Target, a carrier domain-containing protein from an unclassified Aureimonas (possibly one domain of it): MSHPQCDVVLAQVLHAVADVLNVPKTEIGIDTRAADLEAWDSFGHVRIVLALEQLFAVELSMAEIEAADSIAGLVSVIEAAGRRAEARPDQ

Starting antibody Fv, with VH and VL each numbered sequentially: VH: QVQLQQSAAELARPGASVKMSCKASGYTFTRYNMHWIKQRPGQGLEWIGYINPRRGTTEYNQKFRDKTTLTADKSSSTAYMQLSSLTSEDSAVYYCARQNRLYFTLAYWGQGTLVTVSA VL: QAVVTQESALTTSPGETVTLTCRSSTGALAGEHFANWVQEKPDHLFTGLIGGTDKRMPGVPARFSGSLIGDKAALTITGAQTEDEAIYFCALVYRNRWVFGGGTKLTVL

Predicted structure:
Amino acid sequence: MSHPQCDVVLAQVLHAVADVLNVPKTEIGIDTRAADLEAWDSFGHVRIVLALEQLFAVELSMAEIEAADSIAGLVSVIEAAGRRAEARPDQ
Amino acid sequence: QVQLQQSAAELARPGASVKMSCKASGYTFTRYNMHWIKQRPGQGLEWIGYINPRRGTTEYNQKFRDKTTLTADKSSSTAYMQLSSLTSEDSAVYYCARQNRLYFTLAYWGQGTLVTVSA
Amino acid sequence: QAVVTQESALTTSPGETVTLTCRSSTGALAGEHFANWVQEKPDHLFTGLIGGTDKRMPGVPARFSGSLIGDKAALTITGAQTEDEAIYFCALVYRNRWVFGGGTKLTVL
């Protein structure tokens, strides 16, 4: 198949970052780091995390929040949280 | 076994409001977003919106933003939808459906609540 | 403003392979639109089959698969069974906003 498969988590992370930070989606991609965007400061980061937690119905640990300093990092922690939450029915 | 049990059919007058429920069992209610969908008799589906039951935060289809209010009660594992200012166009079956987390699939649906609006 | 279009009806026979399609009126299933497939059986019994375009839900028979074919999403039933007679709705999901198609009535004779 020549049509690329879209990653649902990546697409949603890109949307959330663009919306929260008010940056054009065309200016961000999987390799974008927080340091690449002036608007992606500590406050912006917390707002991004809260948006993603709402969208996916997950909770990120403090360590996950601090480690996720890029689009790829956010994708990784969201995927891990989504899988972890299905294994722990009471959390 | 995931189950979504919806409240009984409603008969209402134009201009009134109705509030229906969707009681979840077989899973942790606060860990999954709950969606609401409208089906007019004999025809297709319209997405209304969802609620994150942990936070009580919502997102709506703009068409329904002034018509609907979504809420959730964590202690009873129940999601609610209120329809206001009813008209005949609100006569439909309304479903709750649970979002799967990573792929946004609506795998589990309630049995539906029929709303009939008549003068 | 997109309209999601599906075949209104298809007929197949037990053991045959049938493919249902789903298209946006704007002509694109870009990498940010994801197809979902939902089955409605008699008495308003709805079950989600496929999400994220090609991810089968737990408990869904392996004969159901989702894919992209050109600018369309597709639901393929390989070896259709009589109990697969149902209405199949496609939904295209963009930024967790959902647009449903009109549904395809599949008849299995």
């Amino acid at each position: 198949m020549s049509h690329p498969q879209c990653d649902v988590v990546l697409a949603q992370v890109l949307h959330a970052v663009a919306d929260v930070l008010n940056v054009p989606k065309t200016e961000i991609g999987i390799d974008t780091r927080a340091a690449d965007l002036e608007a992606w400061d500590s406050f912006g980061h917390v707002r991004i995390v809260l948006a993603l937690e709402q969208l996916f119905a997950v909770e990120l640990s403090m360590a996950e929040i601090e480690a996720a300093d890029s689009i790829a990092g956010l994708v990784s922690v969201i995927e891990a949280a989504g899988r972890r939450a299905e294994a722990r029915p009471d959390q | 076994q995931v189950q979504l049990q919806q409240s009984a059919a409603e008969l209402a007058r134009p201009g009134a409001s109705v509030k229906m429920s969707c009681k979840a069992s077989g899973y942790t209610f606060t860990r999954y977003n709950m969606h609401w969908i409208k089906q007019r008799p004999g025809q297709g589906l319209e997405w209304i919106g969802y609620i994150n039951p942990r936070r009580g935060t919502t997102e709506y289809n703009q068409k329904f933003r002034d018509k609907t209010t979504l809420t959730a009660d964590k202690s009873s594992s129940t999601a609610y939808m209120q329809l206001s200012s009813l008209t005949s166009e609100d006569s439909a079956v309304y479903y709750c459906a649970r979002q799967n987390r990573l792929y946004f699939t609506l795998a589990y649906w309630g049995q539906g609540t029929l709303v009939t609006v008549s003068a | 403003q997109a309209v999601v279009t599906q075949e209104s009806a298809l007929t197949t026979s037990p053991g045959e392979t049938v493919t249902l399609t789903c298209r946006s009126s704007t002509g694109a299933l870009a990498g940010e639109h994801f197809a979902n497939w939902v089955q409605e059986k008699p008495d308003h019994l709805f079950t989600g089959l496929i999400g994220g375009t090609d991810k089968r839900m737990p408990g869904v028979p392996a004969r159901f698969s989702g894919s992209l074919i050109g600018d369309k999403a597709a639901l393929t039933i390989t070896g259709a069974q009589t109990e697969d007679e149902a209405i199949y709705f496609c939904a295209l999901v963009y930024r967790n906003r959902w647009v449903f198609g009109g549904g395809t009535k599949l008849t299995v004779l």

All structures and changes in binding described here were computed rather than measured.

## Candidate 1

VH Tyr50→His + VL Asp54→Asn replaced a tyrosine that grazed target Gln54 and Leu55 and an aspartate with no lasting contact. Predicted binding was greatly reduced, and the starting antibody remained the working design. The histidine grazed only Gln54, the asparagine stayed uninvolved, and VH Leu102 lost target Glu79. These small shifts did not explain so large a loss.

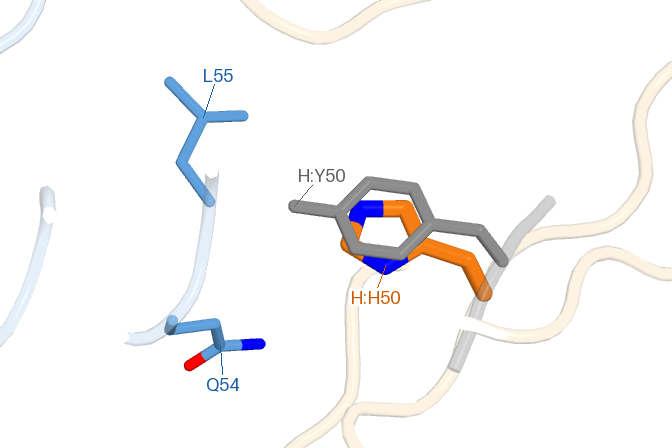
VH Tyr50→His, with the old side chain in gray, the new one in orange and target Gln54 and Leu55 in blue. Dashes in these pictures mark polar contacts in a single prediction; some don't hold up in repeat predictions, and the text doesn't count them.

## Candidate 2

In VH Asn33→Ile + VL Ala30→Val, the asparagine had hydrogen-bonded to the backbone of target Gln54 and Leu55, while the alanine had no steady partner. The modelled interface deteriorated sharply. Isoleucine rested against target Ala57, valine brushed target Pro4 and Gln5, and VH Arg55 and Gln99 lost their bonds to the target backbone. A hydrocarbon side chain cannot replace an amide's hydrogen bonds, so a polar network probably unravelled.

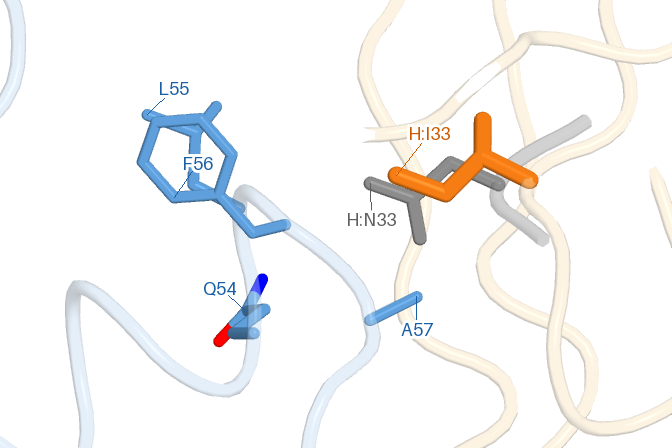
VH Asn33→Ile beside target Gln54, Leu55, Phe56 and Ala57.

## Candidate 3

VH Arg31→Thr + VH Thr58→Ser changed an arginine bonded to the backbone of target Ala85 and a threonine skimming target Gln54. The pair was predicted to destabilize the complex. VH Thr31 only brushed target Ala57, and the serine still skimmed Gln54. Lost reach toward Ala85 may have contributed, though neither mutation was tried alone.

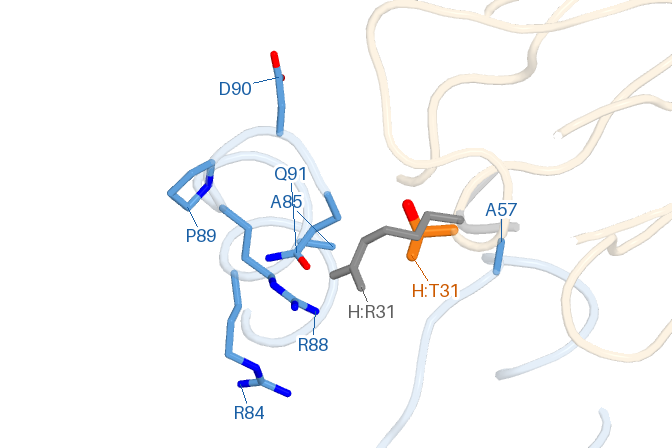
VH Arg31→Thr with target Ala57, Arg84 and Ala85.

## Candidate 4

VH Arg55→Asn + VH Leu102→Gln introduced two amides. The arginine had bonded to the backbone of target Leu50, and the leucine had lain against target Phe56, Ile78, Glu79 and Gly82. Predicted binding was severely reduced. The complex could not be modelled reliably, leaving the new contacts unknown. One plausible cost was placing polar glutamine against a partly hydrophobic patch.

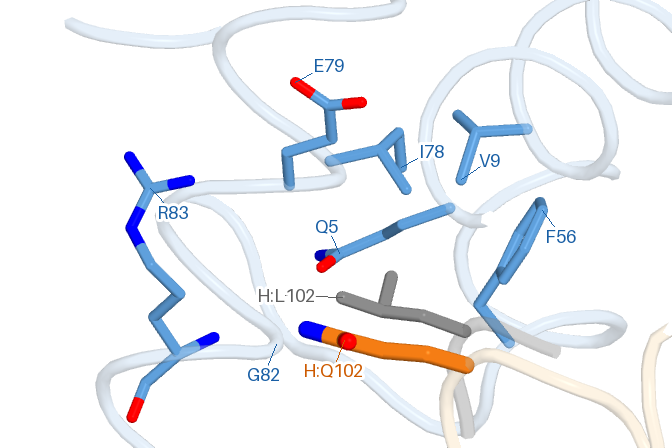
VH Leu102→Gln with target Phe56, Ile78, Glu79 and Gly82.

## Candidate 5

VH Arg31→Asn + VL Leu29→Tyr replaced the arginine bonded to target Ala85 and a leucine without persistent contact. The modelled interface improved, and this became the working design. Asparagine packed against Ala85 without the hydrogen bond, while tyrosine found no steady partner. The arginine's bond thus appeared dispensable, but the contacts did not reveal which mutation brought the gain.

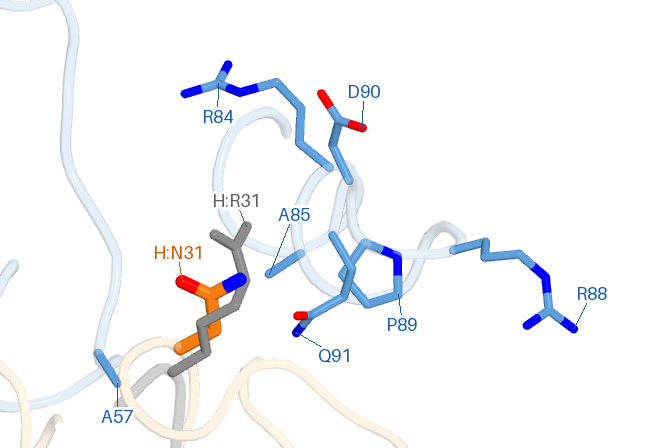
VH Arg31→Asn with target Ala57, Arg84 and Ala85.

## Candidate 6

VH Arg101→Pro + VL Phe34→Val altered two well-connected residues. The arginine had bonded to the backbone of target Ala57 and Ala81 while lying along Val58, Gly82 and Ala85; the phenylalanine had covered target Asp7, Val8 and Ala11. The mutations were predicted to destabilize the complex strongly. Proline met target Gly82 and Glu86, valine scarcely reached Val8, and VL Arg95 lost its salt bridge to target Asp19. Removing hydrogen-bond donors and removing a broad ring could both have been costly.

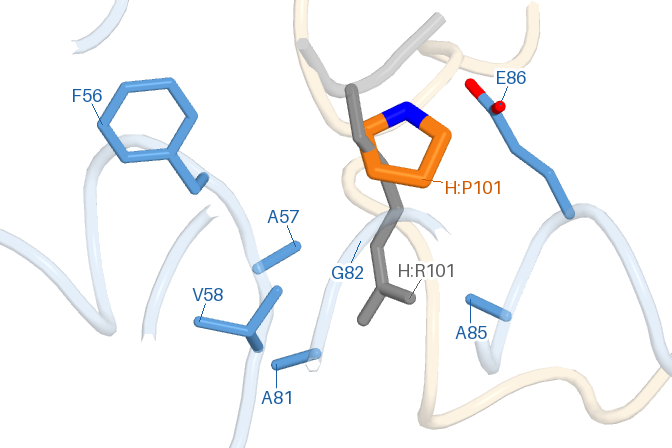
VH Arg101→Pro among target Ala57, Ala81, Gly82 and Glu86.

## Candidate 7

VH Arg55→Ser + VL Glu32→Asp shortened two side chains. The arginine by then formed a salt bridge with target Glu53; the glutamate touched target Ala11, hydrogen-bonded to His15 and paired with Lys25. Predicted binding was improved, and both mutations entered the working design. Serine merely grazed target Gln54, while aspartate kept both polar interactions with less packing. A shorter carboxylate side chain may lose less freedom on binding, although the serine could equally have been responsible.

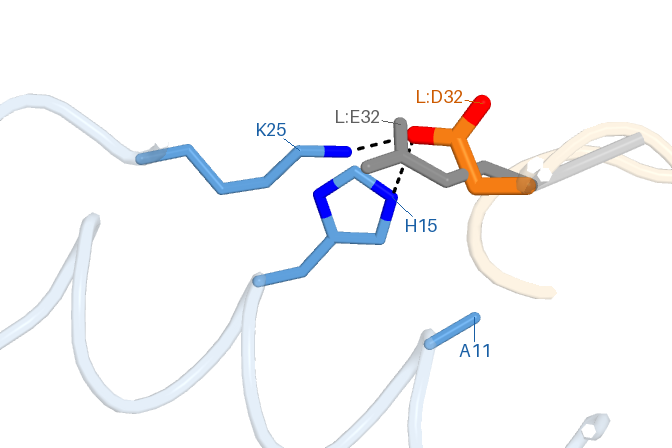
VL Glu32→Asp beside target Ala11, His15 and Lys25.

## Candidate 8

VH Arg101→Val + VL Tyr94→Lys removed the arginine bridging the backbone of target Ala57 and Ala81 and a ring resting on target His15. The modelled interface deteriorated. Valine touched target Phe56, Gly82 and Glu86, bonding to the last through its own backbone, and lysine made no lasting contact. The new interactions apparently could not repay the loss of the bridge, the ring or both.

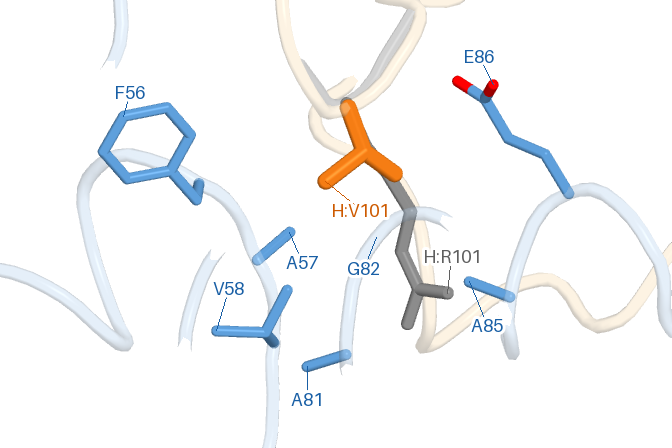
VH Arg101→Val among target Phe56, Ala57, Ala81, Gly82 and Glu86.

## Candidate 9

In VH Thr57→Ile + VL Lys55→Asn, the threonine had lightly touched target Gln54 and the lysine had no regular partner. Predicted binding was essentially unchanged, and the pair was not retained. Isoleucine packed against Gln54 and bonded to it through its own backbone, while asparagine brushed target Gln5. Packing lost elsewhere, on target Gln5, Cys6 and Val8, may have offset any gain.

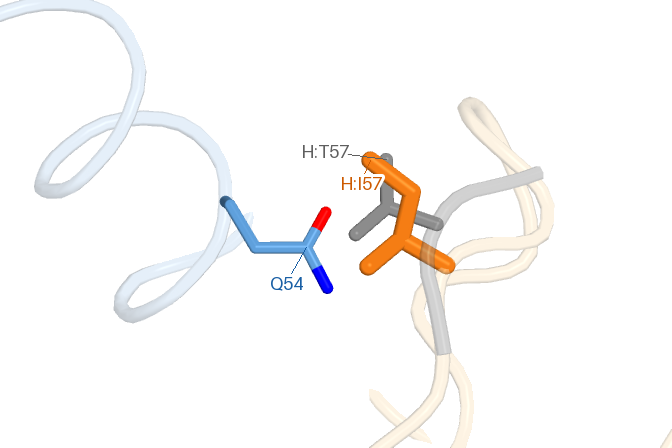
VH Thr57→Ile next to target Gln54.

## Candidate 10

VH Tyr103→Gln + VL Arg95→Leu exchanged a tyrosine lying on target Val8 and an arginine that hydrogen-bonded to target His15 and paired with Asp19. Together they were predicted to destabilize the complex. Glutamine hardly reached Val8. Leucine lay against target His15, Ala16 and Asp19, with a bond from its backbone to Gln12, but VL Asp32 lost its bond to His15. Nonpolar packing was probably a poor substitute for charge pairing, and the missing ring may have added to the cost.

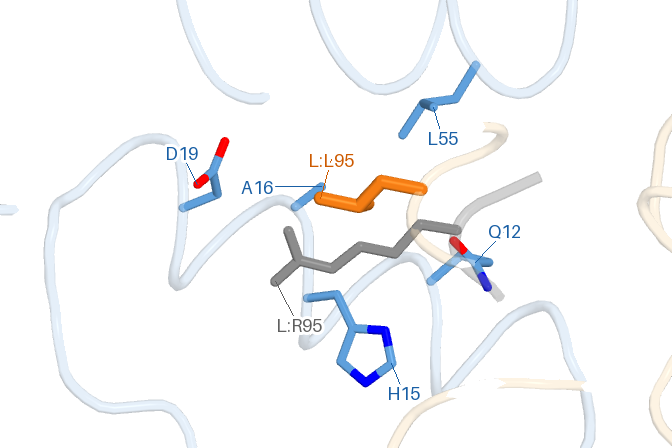
VL Arg95→Leu with target Gln12, His15, Ala16 and Asp19.

## Candidate 11

VH Thr58→Ala + VH Phe104→Met changed a threonine then lacking steady contact and a phenylalanine set against target Gln12, Leu55 and Phe56. The modelled interface held about level, so the working design stood. Alanine remained uninvolved, and methionine kept Leu55 and Phe56 but gave up Gln12. A flexible hydrophobic chain seemed able to do most of this ring's work.

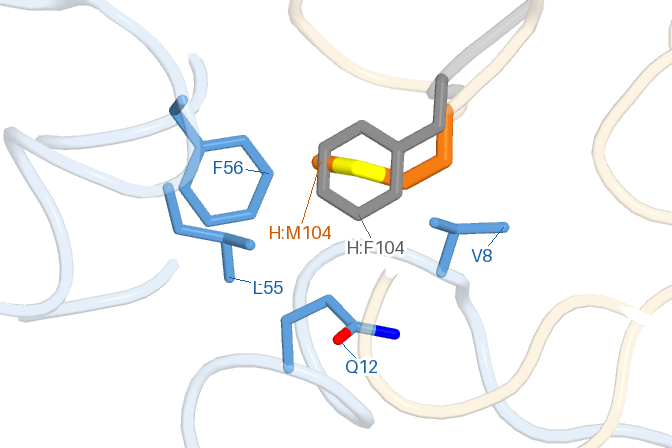
VH Phe104→Met with target Val8, Gln12, Leu55 and Phe56.

## Candidate 12

VH Asn33→Ser + VH Gln99→Tyr replaced two amides bonded to the backbone of target Leu55, the asparagine also engaging that of Gln54. Predicted binding was greatly reduced. No dependable binding geometry emerged. Both new residues can form hydrogen bonds, but serine may have been too short, or tyrosine too bulky, to reproduce the original arrangement.

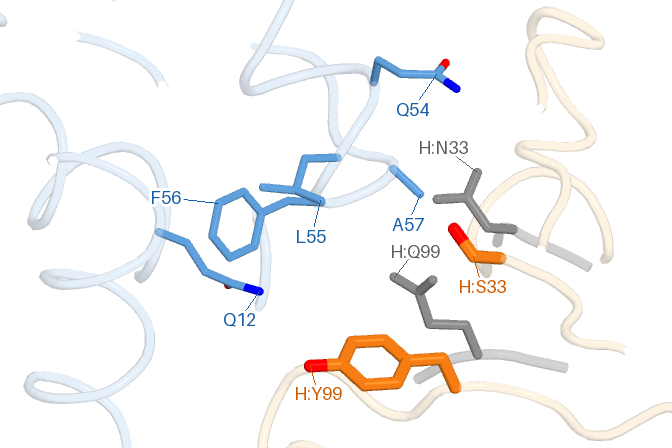
VH Asn33→Ser + VH Gln99→Tyr with target Gln54, Leu55 and Phe56.

## Candidate 13

Before VH Arg54→His + VL Phe34→Trp, the arginine leaned on target Glu59 and the phenylalanine covered target Cys6, Asp7, Val8 and Ala11. With the mutations, the modelled interface deteriorated. Histidine only skimmed Glu59. Tryptophan bonded to the Cys6 backbone and touched target Val8, Ala11 and Gln12, but VH Tyr103 lost its hold on Val8. The larger ring may have disturbed this shared packing, or the positive charge near Glu59 may have been missed.

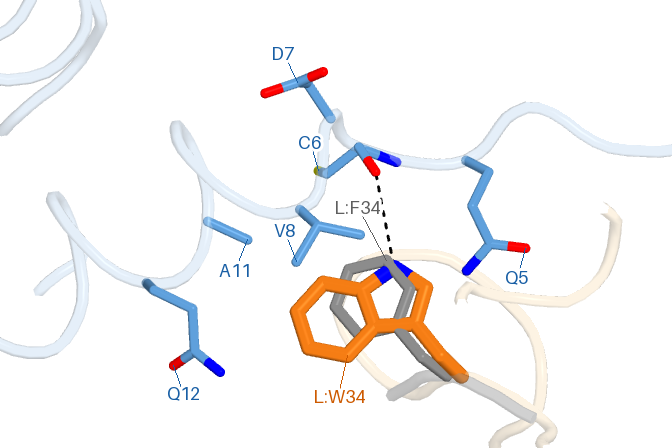
VL Phe34→Trp beside target Cys6, Val8, Ala11 and Gln12.

## Candidate 14

VH Tyr50→Ser + VH Leu102→Tyr altered a tyrosine grazing target Leu55 and a leucine seated on target Ile78, Glu79, Gly82 and Arg83. The combination was predicted to destabilize the complex. Serine had no stable contact. The new tyrosine touched target Val9, Glu79 and Gly82 and bonded to the Glu79 backbone, but left Ile78 and Arg83. Leucine perhaps fitted this helix better, although losing the ring at VH 50 could also have mattered.

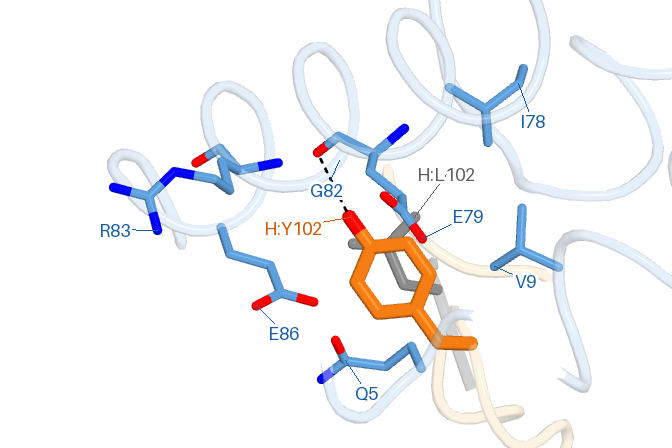
VH Leu102→Tyr with target Val9, Ile78, Glu79, Gly82 and Arg83.

## Candidate 15

VL Thr53→His + VL Tyr94→Gln replaced residues resting on target Gln5 and His15, respectively. Predicted binding was reduced. Neither replacement held a contact, and framework VL Leu68 also parted from Gln5. As in candidate 8, the result was consistent with a useful ring against His15, but the losses at Gln5 offered another explanation.

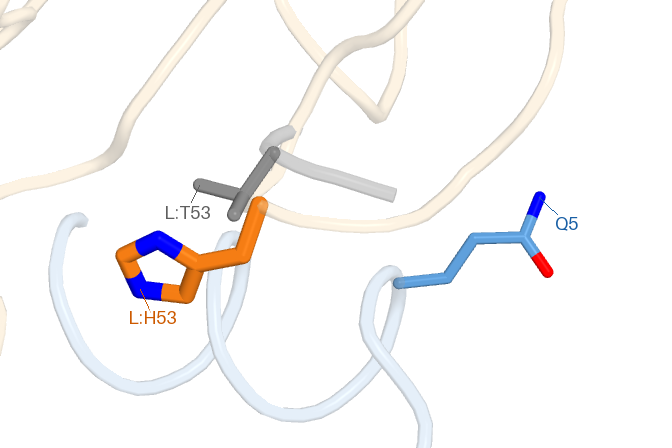
VL Thr53→His with target Gln5.

## Candidate 16

VH Asn33→Trp + VL Arg95→Glu changed the amide holding the backbone of target Gln54 and Leu55 and the arginine engaging target His15 and Asp19. The modelled interface deteriorated severely. The antibody's placement was too uncertain to assign contacts. Tryptophan plausibly crowded a close approach to the backbone, and glutamate would be expected to repel Asp19.

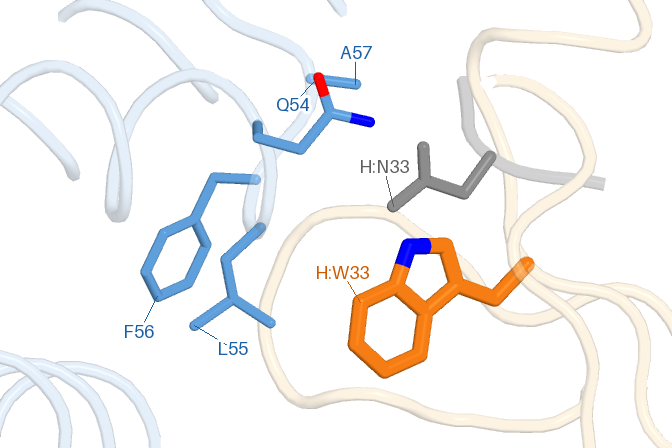
VH Asn33→Trp with target Gln54, Leu55, Phe56 and Ala57.

## Candidate 17

VH Thr57→Ile + VL Phe34→Val replaced the threonine brushing target Gln54 and the ring spanning target Cys6, Asp7, Val8 and Ala11. This pairing was predicted to destabilize the complex. Isoleucine again engaged Gln54, valine made only glancing contact with Val8, and VL Arg95 lost its bond to target His15. Since the same isoleucine was tolerated in candidate 9, the missing ring was the likelier cause.

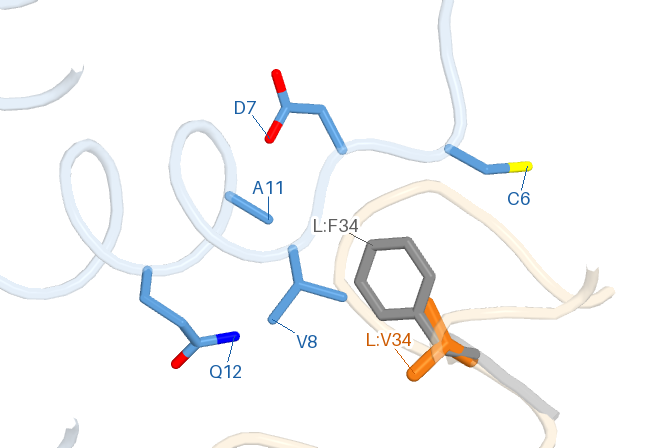
VL Phe34→Val beside target Cys6, Asp7, Val8 and Ala11.

## The final design and the target's preferences

The best design overall was candidate 7, which improved on the starting antibody's predicted binding and carried VH Arg31→Asn + VH Arg55→Ser + VL Leu29→Tyr + VL Glu32→Asp.

Final sequence: VH: QVQLQQSAAELARPGASVKMSCKASGYTFTNYNMHWIKQRPGQGLEWIGYINPRSGTTEYNQKFRDKTTLTADKSSSTAYMQLSSLTSEDSAVYYCARQNRLYFTLAYWGQGTLVTVSA VL: QAVVTQESALTTSPGETVTLTCRSSTGAYAGDHFANWVQEKPDHLFTGLIGGTDKRMPGVPARFSGSLIGDKAALTITGAQTEDEAIYFCALVYRNRWVFGGGTKLTVL

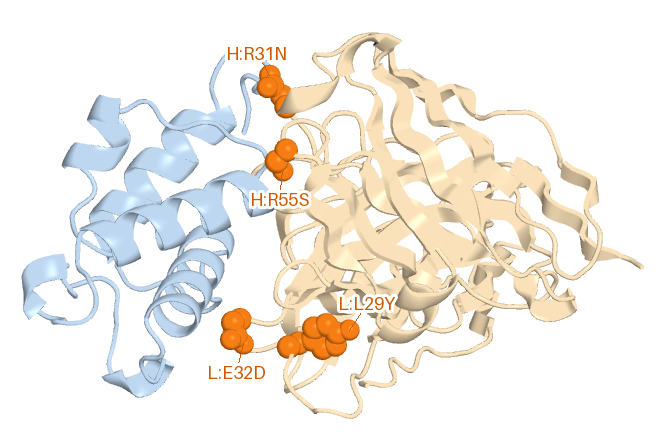
The final complex, with the target in pale blue, the antibody in pale orange and side chains that differ from the start as orange spheres.

The predictions favored a binder that hydrogen-bonds to the target's backbone through well-fitted polar side chains: VH Asn33, Asn52 and Gln99 at target Gln54 and Leu55, and VH Arg101 between target Ala57 and Ala81. Around target His15 they favored complementary charges, VL Asp32 for target Lys25 and VL Arg95 for target Asp19, with the ring of VL Tyr94 against the histidine itself.

The preferred packing came from VL Phe34 and VH Tyr103 on target Val8, VH Leu102 on the target helix from Ile78 to Arg83, and phenylalanine or methionine at VH 104 on target Leu55 and Phe56. Arginine was unnecessary at VH 31 and 55, and VH 57 and 58 tolerated some change.

Because mutations always came in pairs, these preferences remained inferences. Within that limit, the predictions argued against replacing VH Asn33, Tyr50 or Arg101, removing the charge of VL Arg95, shrinking or enlarging VL Phe34, and putting a polar or bulkier residue at VH 102. Fresh contacts did not make up for losing these well-matched side chains in the models.